# A nanobody against ribosome-binding factor A

The target is ribosome-binding factor A from Prochlorococcus marinus, a protein that helps the small ribosomal subunit mature. The site combines a short, acidic stretch of exposed strand with a neighboring helical face. All structures and binding outcomes here are computed predictions, with no measurements behind them.

Target sequence: MPNNFRLAKVSSLLKKEITLILQNDLENDLIRDYFVNISKIDLSGDLQHCKIYITSTAKETVRKEIVANLNTAKSFIRNNLGKRIEMRRVPEIIFKEDIVLDKGLSVLKLLDELKNKHQDKNYEDKDANS

Starting nanobody, numbered sequentially along its chain: EVQLVESGGGVVQPGGSLRLSCAASGFTISTYTLYWYRQAAGIERELIASISTSNSKLYVKSVKGRFTISRDNSENTMYLQMNSLRAEDTGLYYCAKPKKPSNYGVDPDDPDLLYWGQGTLVTVSS

Modelled complex:
Amino acid sequence: MPNNFRLAKVSSLLKKEITLILQNDLENDLIRDYFVNISKIDLSGDLQHCKIYITSTAKETVRKEIVANLNTAKSFIRNNLGKRIEMRRVPEIIFKEDIVLDKGLSVLKLLDELKNKHQDKNYEDKDANS
Amino acid sequence: EVQLVESGGGVVQPGGSLRLSCAASGFTISTYTLYWYRQAAGIERELIASISTSNSKLYVKSVKGRFTISRDNSENTMYLQMNSLRAEDTGLYYCAKPKKPSNYGVDPDDPDLLYWGQGTLVTVSS
Repeated sequence: MPNNFRLAKVSSLLKKEITLILQNDLENDLIRDYFVNISKIDLSGDLQHCKIYITSTAKETVRKEIVANLNTAKSFIRNNLGKRIEMRRVPEIIFKEDIVLDKGLSVLKLLDELKNKHQDKNYEDKDANS
Repeated sequence: EVQLVESGGGVVQPGGSLRLSCAASGFTISTYTLYWYRQAAGIERELIASISTSNSKLYVKSVKGRFTISRDNSENTMYLQMNSLRAEDTGLYYCAKPKKPSNYGVDPDDPDLLYWGQGTLVTVSS
């Protein structure tokens, strides 16, 4: 297994470079208009699969549109990521909503543990006990 | 039958403009995210722009500010207005649509998941 230092280092690099691609290599109305940001990256231990969680100012229906829009461009993003990072295999990527509720505020990215248990079930609604 | 027919390509000088059209038949364009790709000689097809069902637009860096994607649902036609053309814009331009409606995820890098037109050639040369 890769150790935690290697996984954390690659995850931080991926988050940085994907953020730059979204800011600089695409002009995307939804990203600009709804202030879309990457809140966290979940990179698998074998470095082959990367879930990219995003937040925005958008309401639920537009959030789903944003995620679908980003996923239609994921191959462009992976190709540019490969040009920026000298990895032999760029991980498969998928964009997902990061449904984070913070006490009294809508754009604090720090209450993941409590709301992730509840919000993770919402992310996997077909598989959740809902 | 689903068909996409590109037109409007031609030879232009650097700094010139062209407007490409993608006429669709066999489906209603308003229900799909639509794409423009281009292919230069010896290079794989590259995404350059998309327009979602909500008219949200995406452009890659190499064309942003110069190209404008749009569509006319009453004509069932998508357009690409190309301004300030450069030699590196030379290539074969394709429109594409997913095989399933756009609110269903699609990987545009998988050509088996897209319908393609035949392409229209754009040549930028002095």

At the outset, binder Lys57, Tyr59 and Lys61 pair backbone to backbone with target Asp29, Glu27 and Asp25. On the helical side, binder Ser52 and Ser54 hydrogen-bond to target Glu65. Each trial edits the working design, the best so far, and is judged against it.

## CDR2 between strand and helix

Trial 1 changes threonine 31 to aspartate, serine 52 to threonine and serine 56 to glycine, and is predicted to weaken binding. Binder position 31 stays off the target, while Thr52 keeps the hydrogen bond to target Glu65 and adds packing. Gly56 gives up most of its contact with target Leu30, a plausible cost of having no side chain.

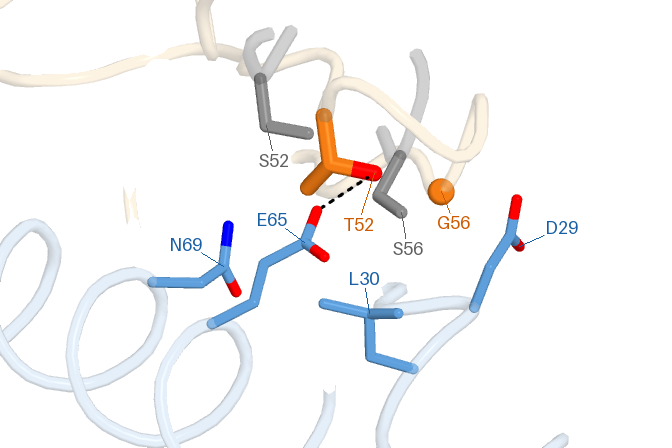
Serine 52 to threonine and serine 56 to glycine near target Leu30 and Glu65, with old side chains gray, new ones orange and target residues blue. Here and below, any dashes link polar atoms that lie close in one sampled model; the text counts only contacts that most of the models share.

In trial 2, leucine 58 to lysine and tyrosine 59 to glutamate are predicted to be severely damaging. The original side chains rest against target Leu26 and Glu27, respectively, and the edited binder has no reliable pose. Putting a charge against leucine and an acid beside an acid could each contribute.

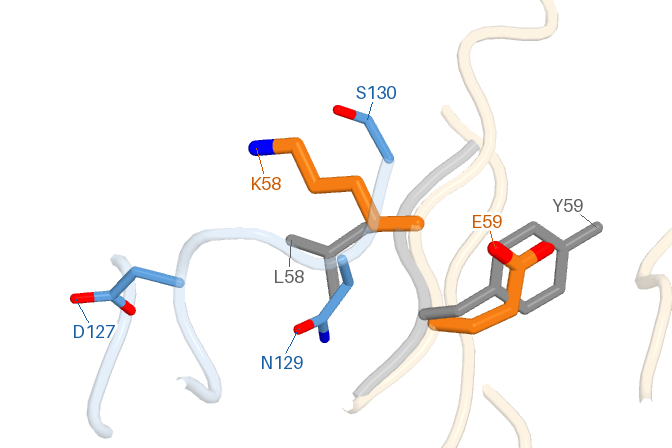
Leucine 58 to lysine and tyrosine 59 to glutamate near target Asp127 and Asn129, with the old binder overlaid on the new pose.

Trial 3 combines serine 54 to threonine, aspartate 107 to glutamate and aspartate 109 to alanine, and ranks far lower. Beforehand, binder Ser54 bonds to target Glu65 and the two CDR3 aspartates make little or no contact. Afterward the docking is uncertain, and the contacts do not explain so large an effect.

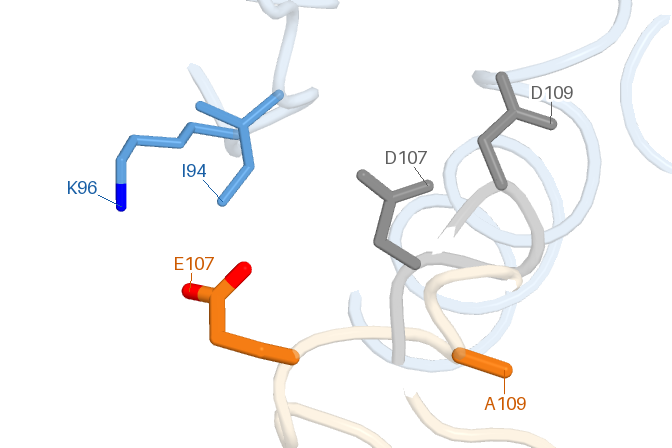
Aspartate 107 to glutamate and aspartate 109 to alanine near target Ile94 and Lys96, with the old binder overlaid on the new pose.

Trial 4 changes threonine 28 to serine, serine 56 to alanine, leucine 58 to methionine and proline 111 to glutamate, and is predicted to strengthen binding. Where binder Leu58 meets only target Leu26, the longer, flexible methionine also reaches target Asn28 and Ala73. Binder Ala56 still lies against target Leu30, and binder positions 28 and 111 make no lasting contact. A fuller fit at 58 is the likeliest reason, though that edit is not isolated. All four enter the working design.

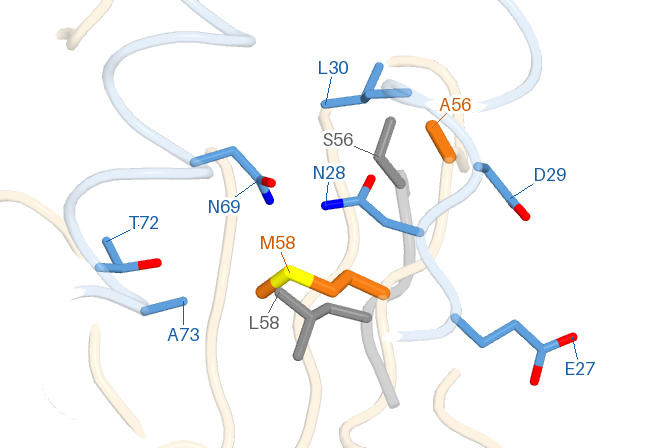
Leucine 58 to methionine and serine 56 to alanine beside target Asn28, Leu30 and Ala73.

## The loops facing the helical surface

Trial 5 brings serine 52 to threonine, alanine 56 to tyrosine, aspartate 107 to glutamate and aspartate 109 to proline, a set computed to be unfavorable. Binder Tyr56 reaches beyond target Leu30 to target Tyr34 and Glu65. Binder Thr52 adds packing, Glu107 forms a salt bridge with target Lys74 but nears target Glu92, and Pro109 only grazes the surface. The pose shifts, and binder Tyr59 and Lys61 lose their packing along the strand. That loss and the like-charge approach may outweigh the gains.

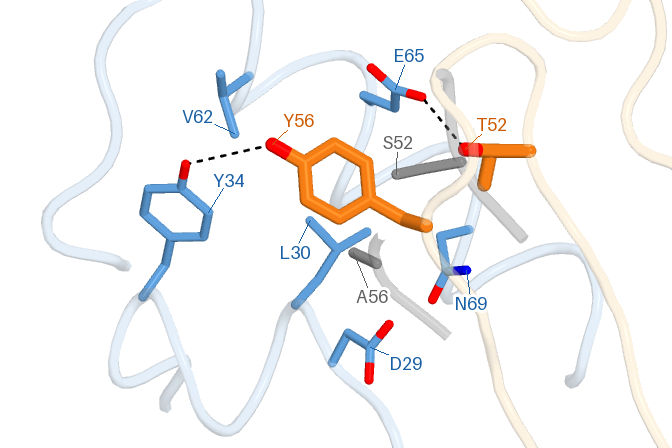
Alanine 56 to tyrosine and serine 52 to threonine among target Leu30, Tyr34, Glu65 and Asn69.

In trial 6, tyrosine 35 to threonine, serine 50 to proline, methionine 58 to serine and asparagine 103 to glutamate are predicted to destabilize the complex greatly. No dependable pose remains. Binder Ser50 and Asn103 have little contact to lose, but shortening Tyr35, which covers target Thr72, and binder Met58 probably strips away central packing. Proline may also distort the binder's own strand.

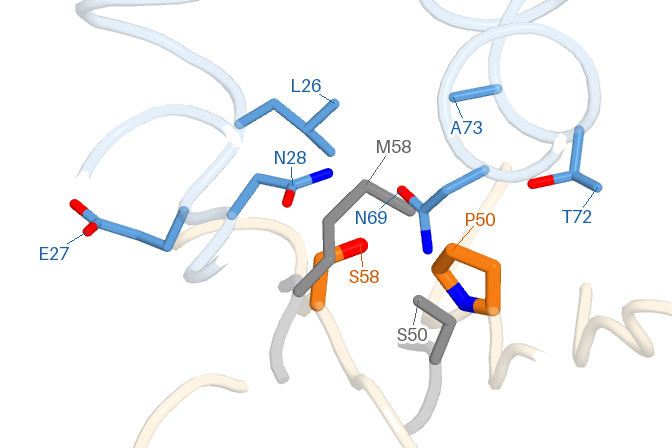
Methionine 58 to serine and serine 50 to proline near target Leu26, Asn69 and Thr72.

Trial 7, threonine 33 to asparagine with serine 52 to histidine, ranks lower. Binder position 33 makes no steady contact either way. Binder His52 retains the bond to target Glu65 and leans against it, but binder Tyr59 stops packing against target Glu27. The ring may fit awkwardly, although contacts gained elsewhere leave the cause unclear.

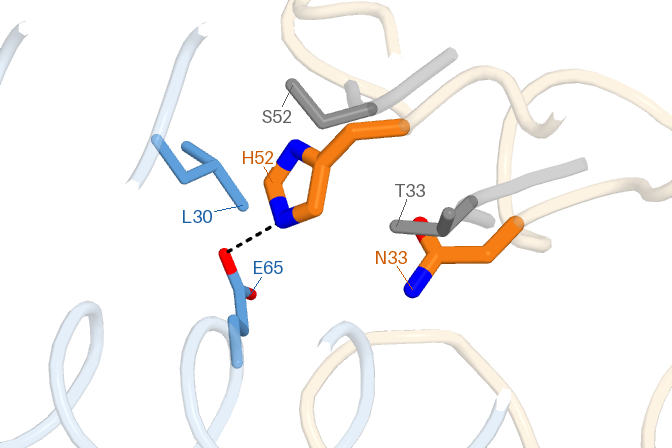
Serine 52 to histidine and threonine 33 to asparagine, with target Leu30 and Glu65.

Trial 8 changes serine 102 to glycine and aspartate 109 to alanine, and is predicted to be tolerated, without gain. Neither original CDR3 residue holds the target, and Ala109 merely brushes target Lys74. Binder Asn103 and Val106 pick up helix contacts while binder Tyr59 loses its packing, perhaps an even trade. The edits are not kept.

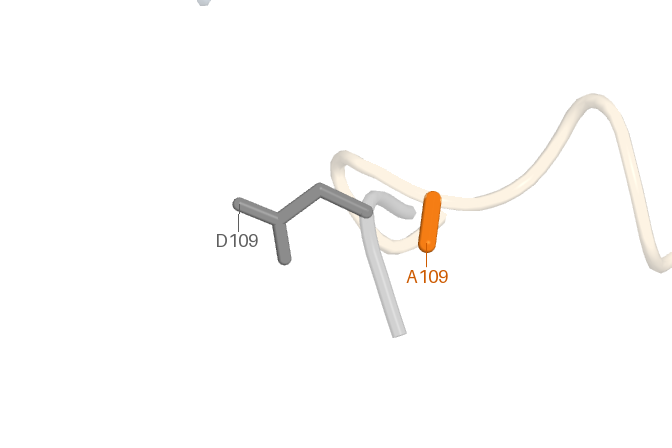
Aspartate 109 to alanine, with the old binder overlaid on the new pose.

## The strand pairing and its neighbors

Trial 9 introduces serine 52 to histidine, methionine 58 to glutamine and tyrosine 59 to isoleucine, and probably ranks lower. Binder His52 and Ile59 preserve their predecessors' contacts. Binder Gln58 hydrogen-bonds to target Asn28 but no longer reaches target Ala73, and the pose shifts, bringing framework Glu44 to target Arg78. A polar amide may suit this partly hydrophobic spot less well than methionine.

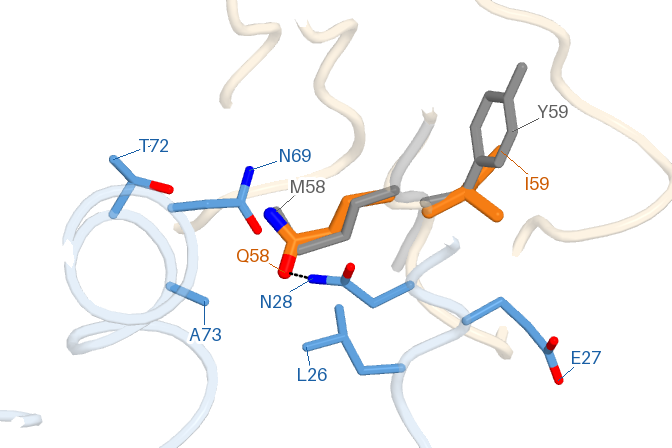
Methionine 58 to glutamine and tyrosine 59 to isoleucine beside target Leu26, Glu27, Asn28 and Ala73.

In trial 10, lysine 57 to histidine and methionine 58 to histidine are predicted to weaken binding sharply. The old pair bonds to target Asp29 and packs around target Leu26; the new pair yields no trustworthy placement. Lysine's charge may complement the acidic strand, and a rigid polar ring may be a poor substitute for methionine.

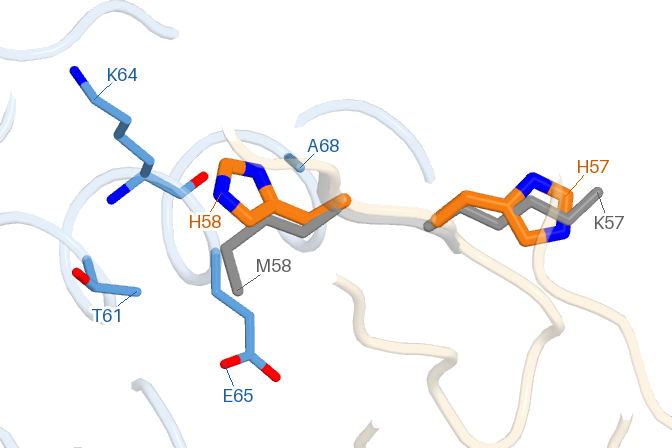
Lysine 57 and methionine 58, each to histidine, near target Lys64 and Glu65, with the old binder overlaid on the new pose.

Trial 11 changes threonine 33 to tyrosine, asparagine 55 to tyrosine and alanine 56 to asparagine, and ranks about level. Binder Tyr33 gains contact with target Asn69 and Thr72, binder Asn56 keeps target Leu30 and bonds to target Glu65, and binder position 55 stays peripheral. Lost packing at binder Tyr59 may offset the additions. The working design stands.

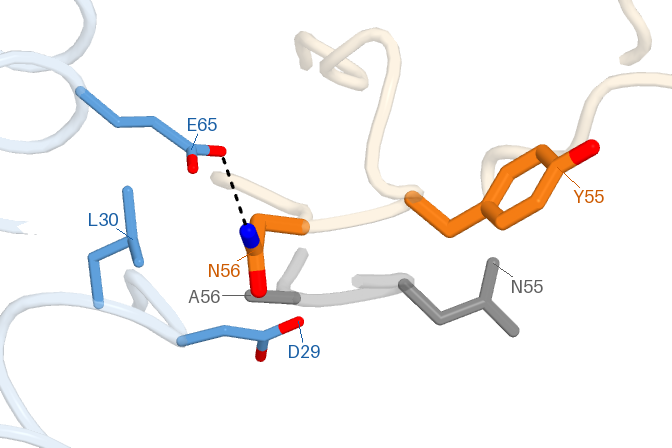
Alanine 56 to asparagine and asparagine 55 to tyrosine near target Asp29, Leu30 and Glu65.

Trial 12 takes lysine 57 to histidine, methionine 58 to lysine, serine 102 to glutamate and asparagine 103 to tryptophan. The result is computed to be highly unfavorable, and its docking is unresolved. The two CDR3 positions have no steady contacts beforehand, so suspicion falls on binder positions 57 and 58, which normally hold the strand.

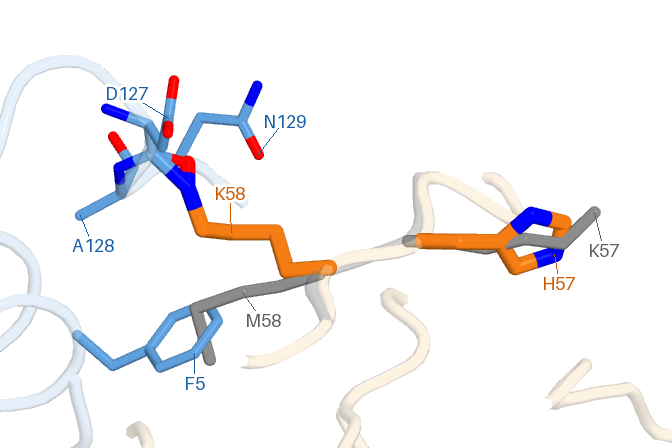
Methionine 58 to lysine and lysine 57 to histidine near target Phe5 and Asp127, with the old binder overlaid on the new pose.

In trial 13, asparagine 55 to tyrosine, lysine 57 to tryptophan, serine 102 to glutamine and glycine 105 to tyrosine are predicted to be very damaging. Of the original residues, only binder Lys57 engages firmly, at target Asp29, and the variant cannot be placed reliably. Tyr55 was tolerated in trial 11, so losing the lysine or crowding CDR3 at 105 seems more likely responsible.

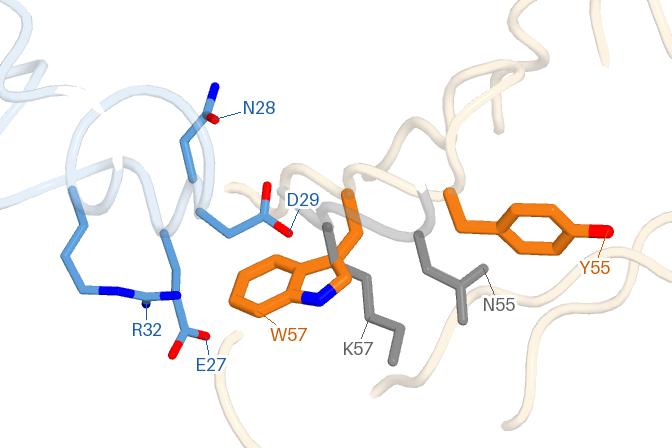
Lysine 57 to tryptophan and asparagine 55 to tyrosine beside target Glu27, Asp29 and Arg32.

Trial 14 pairs tyrosine 35 to histidine with methionine 58 to serine, and ranks far lower. The packing these residues supply against target Thr72, Leu26 and Ala73 gives way to an uncertain pose. As in trial 6, smaller, more polar side chains seem inadequate, though the two positions cannot be separated.

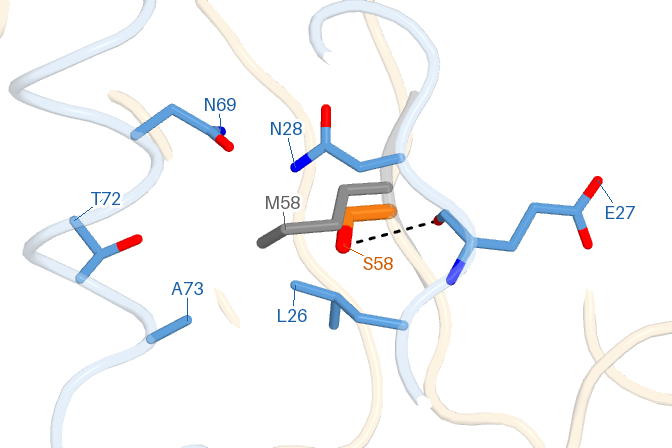
Methionine 58 to serine near target Leu26, Asn28, Thr72 and Ala73.

## CDR3 and the helical edge

Trial 15 changes serine 52 to threonine and aspartate 109 to valine, and is predicted to be slightly advantageous. Binder Thr52 keeps its bond to target Glu65 and adds packing, while binder Val109 settles against target Thr72, where aspartate made no steady contact. A little more buried nonpolar surface may explain the gain, although Thr52 also appeared in lower-ranked combinations. Both edits are carried forward.

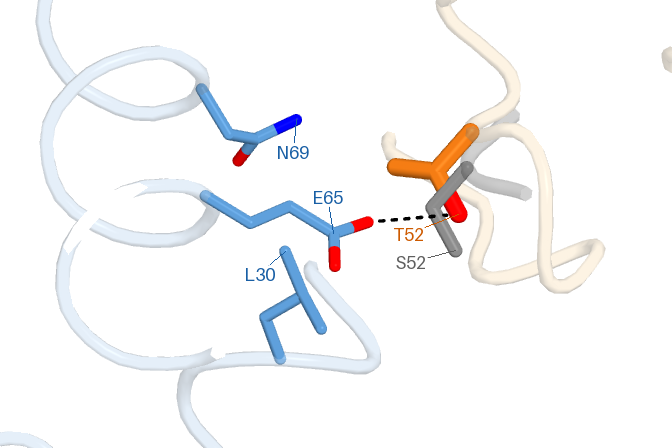
Serine 52 to threonine beside target Leu30, Glu65 and Asn69.

In trial 16, serine 102 to alanine, aspartate 107 to glutamate and proline 108 to glycine are predicted to stabilize the complex. Binder Glu107 forms a salt bridge to target Lys96 that aspartate lacked. Binder Gly108 gives up proline's contact with target Asn71, and binder position 102 stays free. Glu107 also featured in the unfavorable trials 3 and 5, so any benefit seems to depend on context, perhaps a more flexible loop. All three edits join the working design.

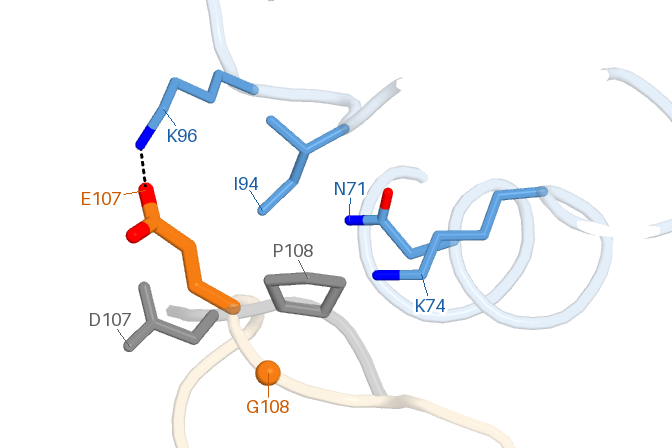
Proline 108 to glycine and aspartate 107 to glutamate near target Asn71, Lys74 and Lys96.

Trial 17 combines threonine 31 to aspartate, glycine 105 to isoleucine and aspartate 110 to glycine, and is computed to be roughly neutral. Binder position 31 remains out of contact. Binder Ile105 gains packing against target Val67 and its loop neighbors add contacts, but the salt bridge from binder Asp110 to target Lys74 disappears. These effects may cancel, and the edits are not kept.

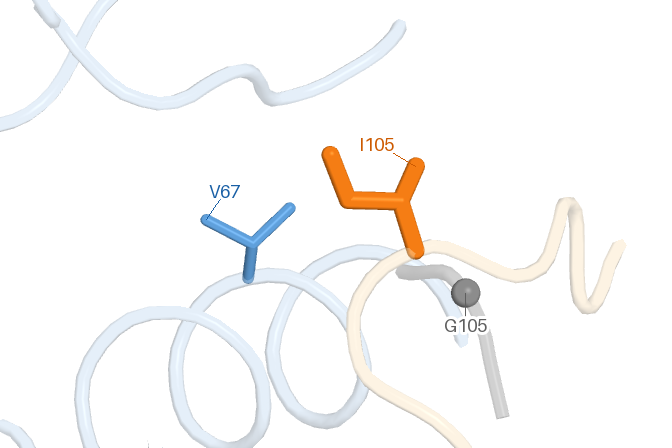
Glycine 105 to isoleucine beside target Val67.

## The whole interface

The best design comes from trial 16 and also carries the edits of trials 4 and 15. It ranks far higher than the start, with moderate confidence in its predicted interface.

Final sequence: EVQLVESGGGVVQPGGSLRLSCAASGFSISTYTLYWYRQAAGIERELIASITTSNAKMYVKSVKGRFTISRDNSENTMYLQMNSLRAEDTGLYYCAKPKKPANYGVEGVDEDLLYWGQGTLVTVSS

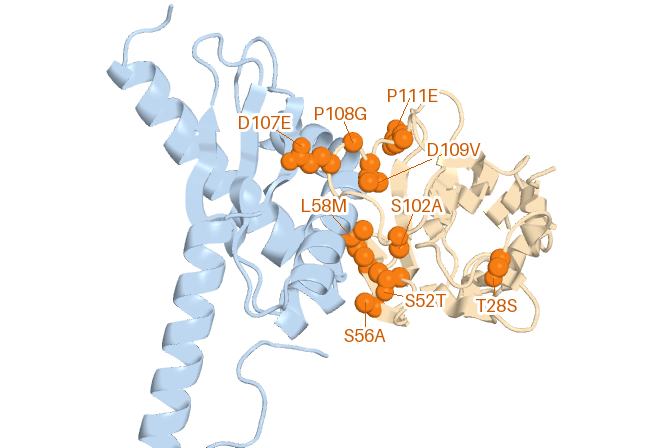
The final complex, with the target pale blue, the binder pale orange and side chains that differ from the start as orange spheres.

The predictions favor a binder whose Lys57, Tyr59 and Lys61 pair with the target's acidic strand, with a flexible hydrophobic residue at 58, here methionine, between target Leu26 and Ala73. Around this core, binder Tyr35 lays an aromatic side chain on target Thr72, and binder Val60 meets target Leu26 and Phe76. A small hydroxyl residue at binder 52 suits target Glu65, and a compact side chain at binder 56 suits target Leu30. In CDR3, the favored arrangement sets Val109 against target Thr72 and acids at binder 107 and 110 opposite target Lys96 and Lys74.

Because the edits come in groups, the warnings are inferences too. The predictions disfavor polar or charged residues at binder 58, rings in place of Lys57, smaller residues at 35 and histidine at 52. They also give no reward for extra peripheral contacts that come at the expense of packing along the strand.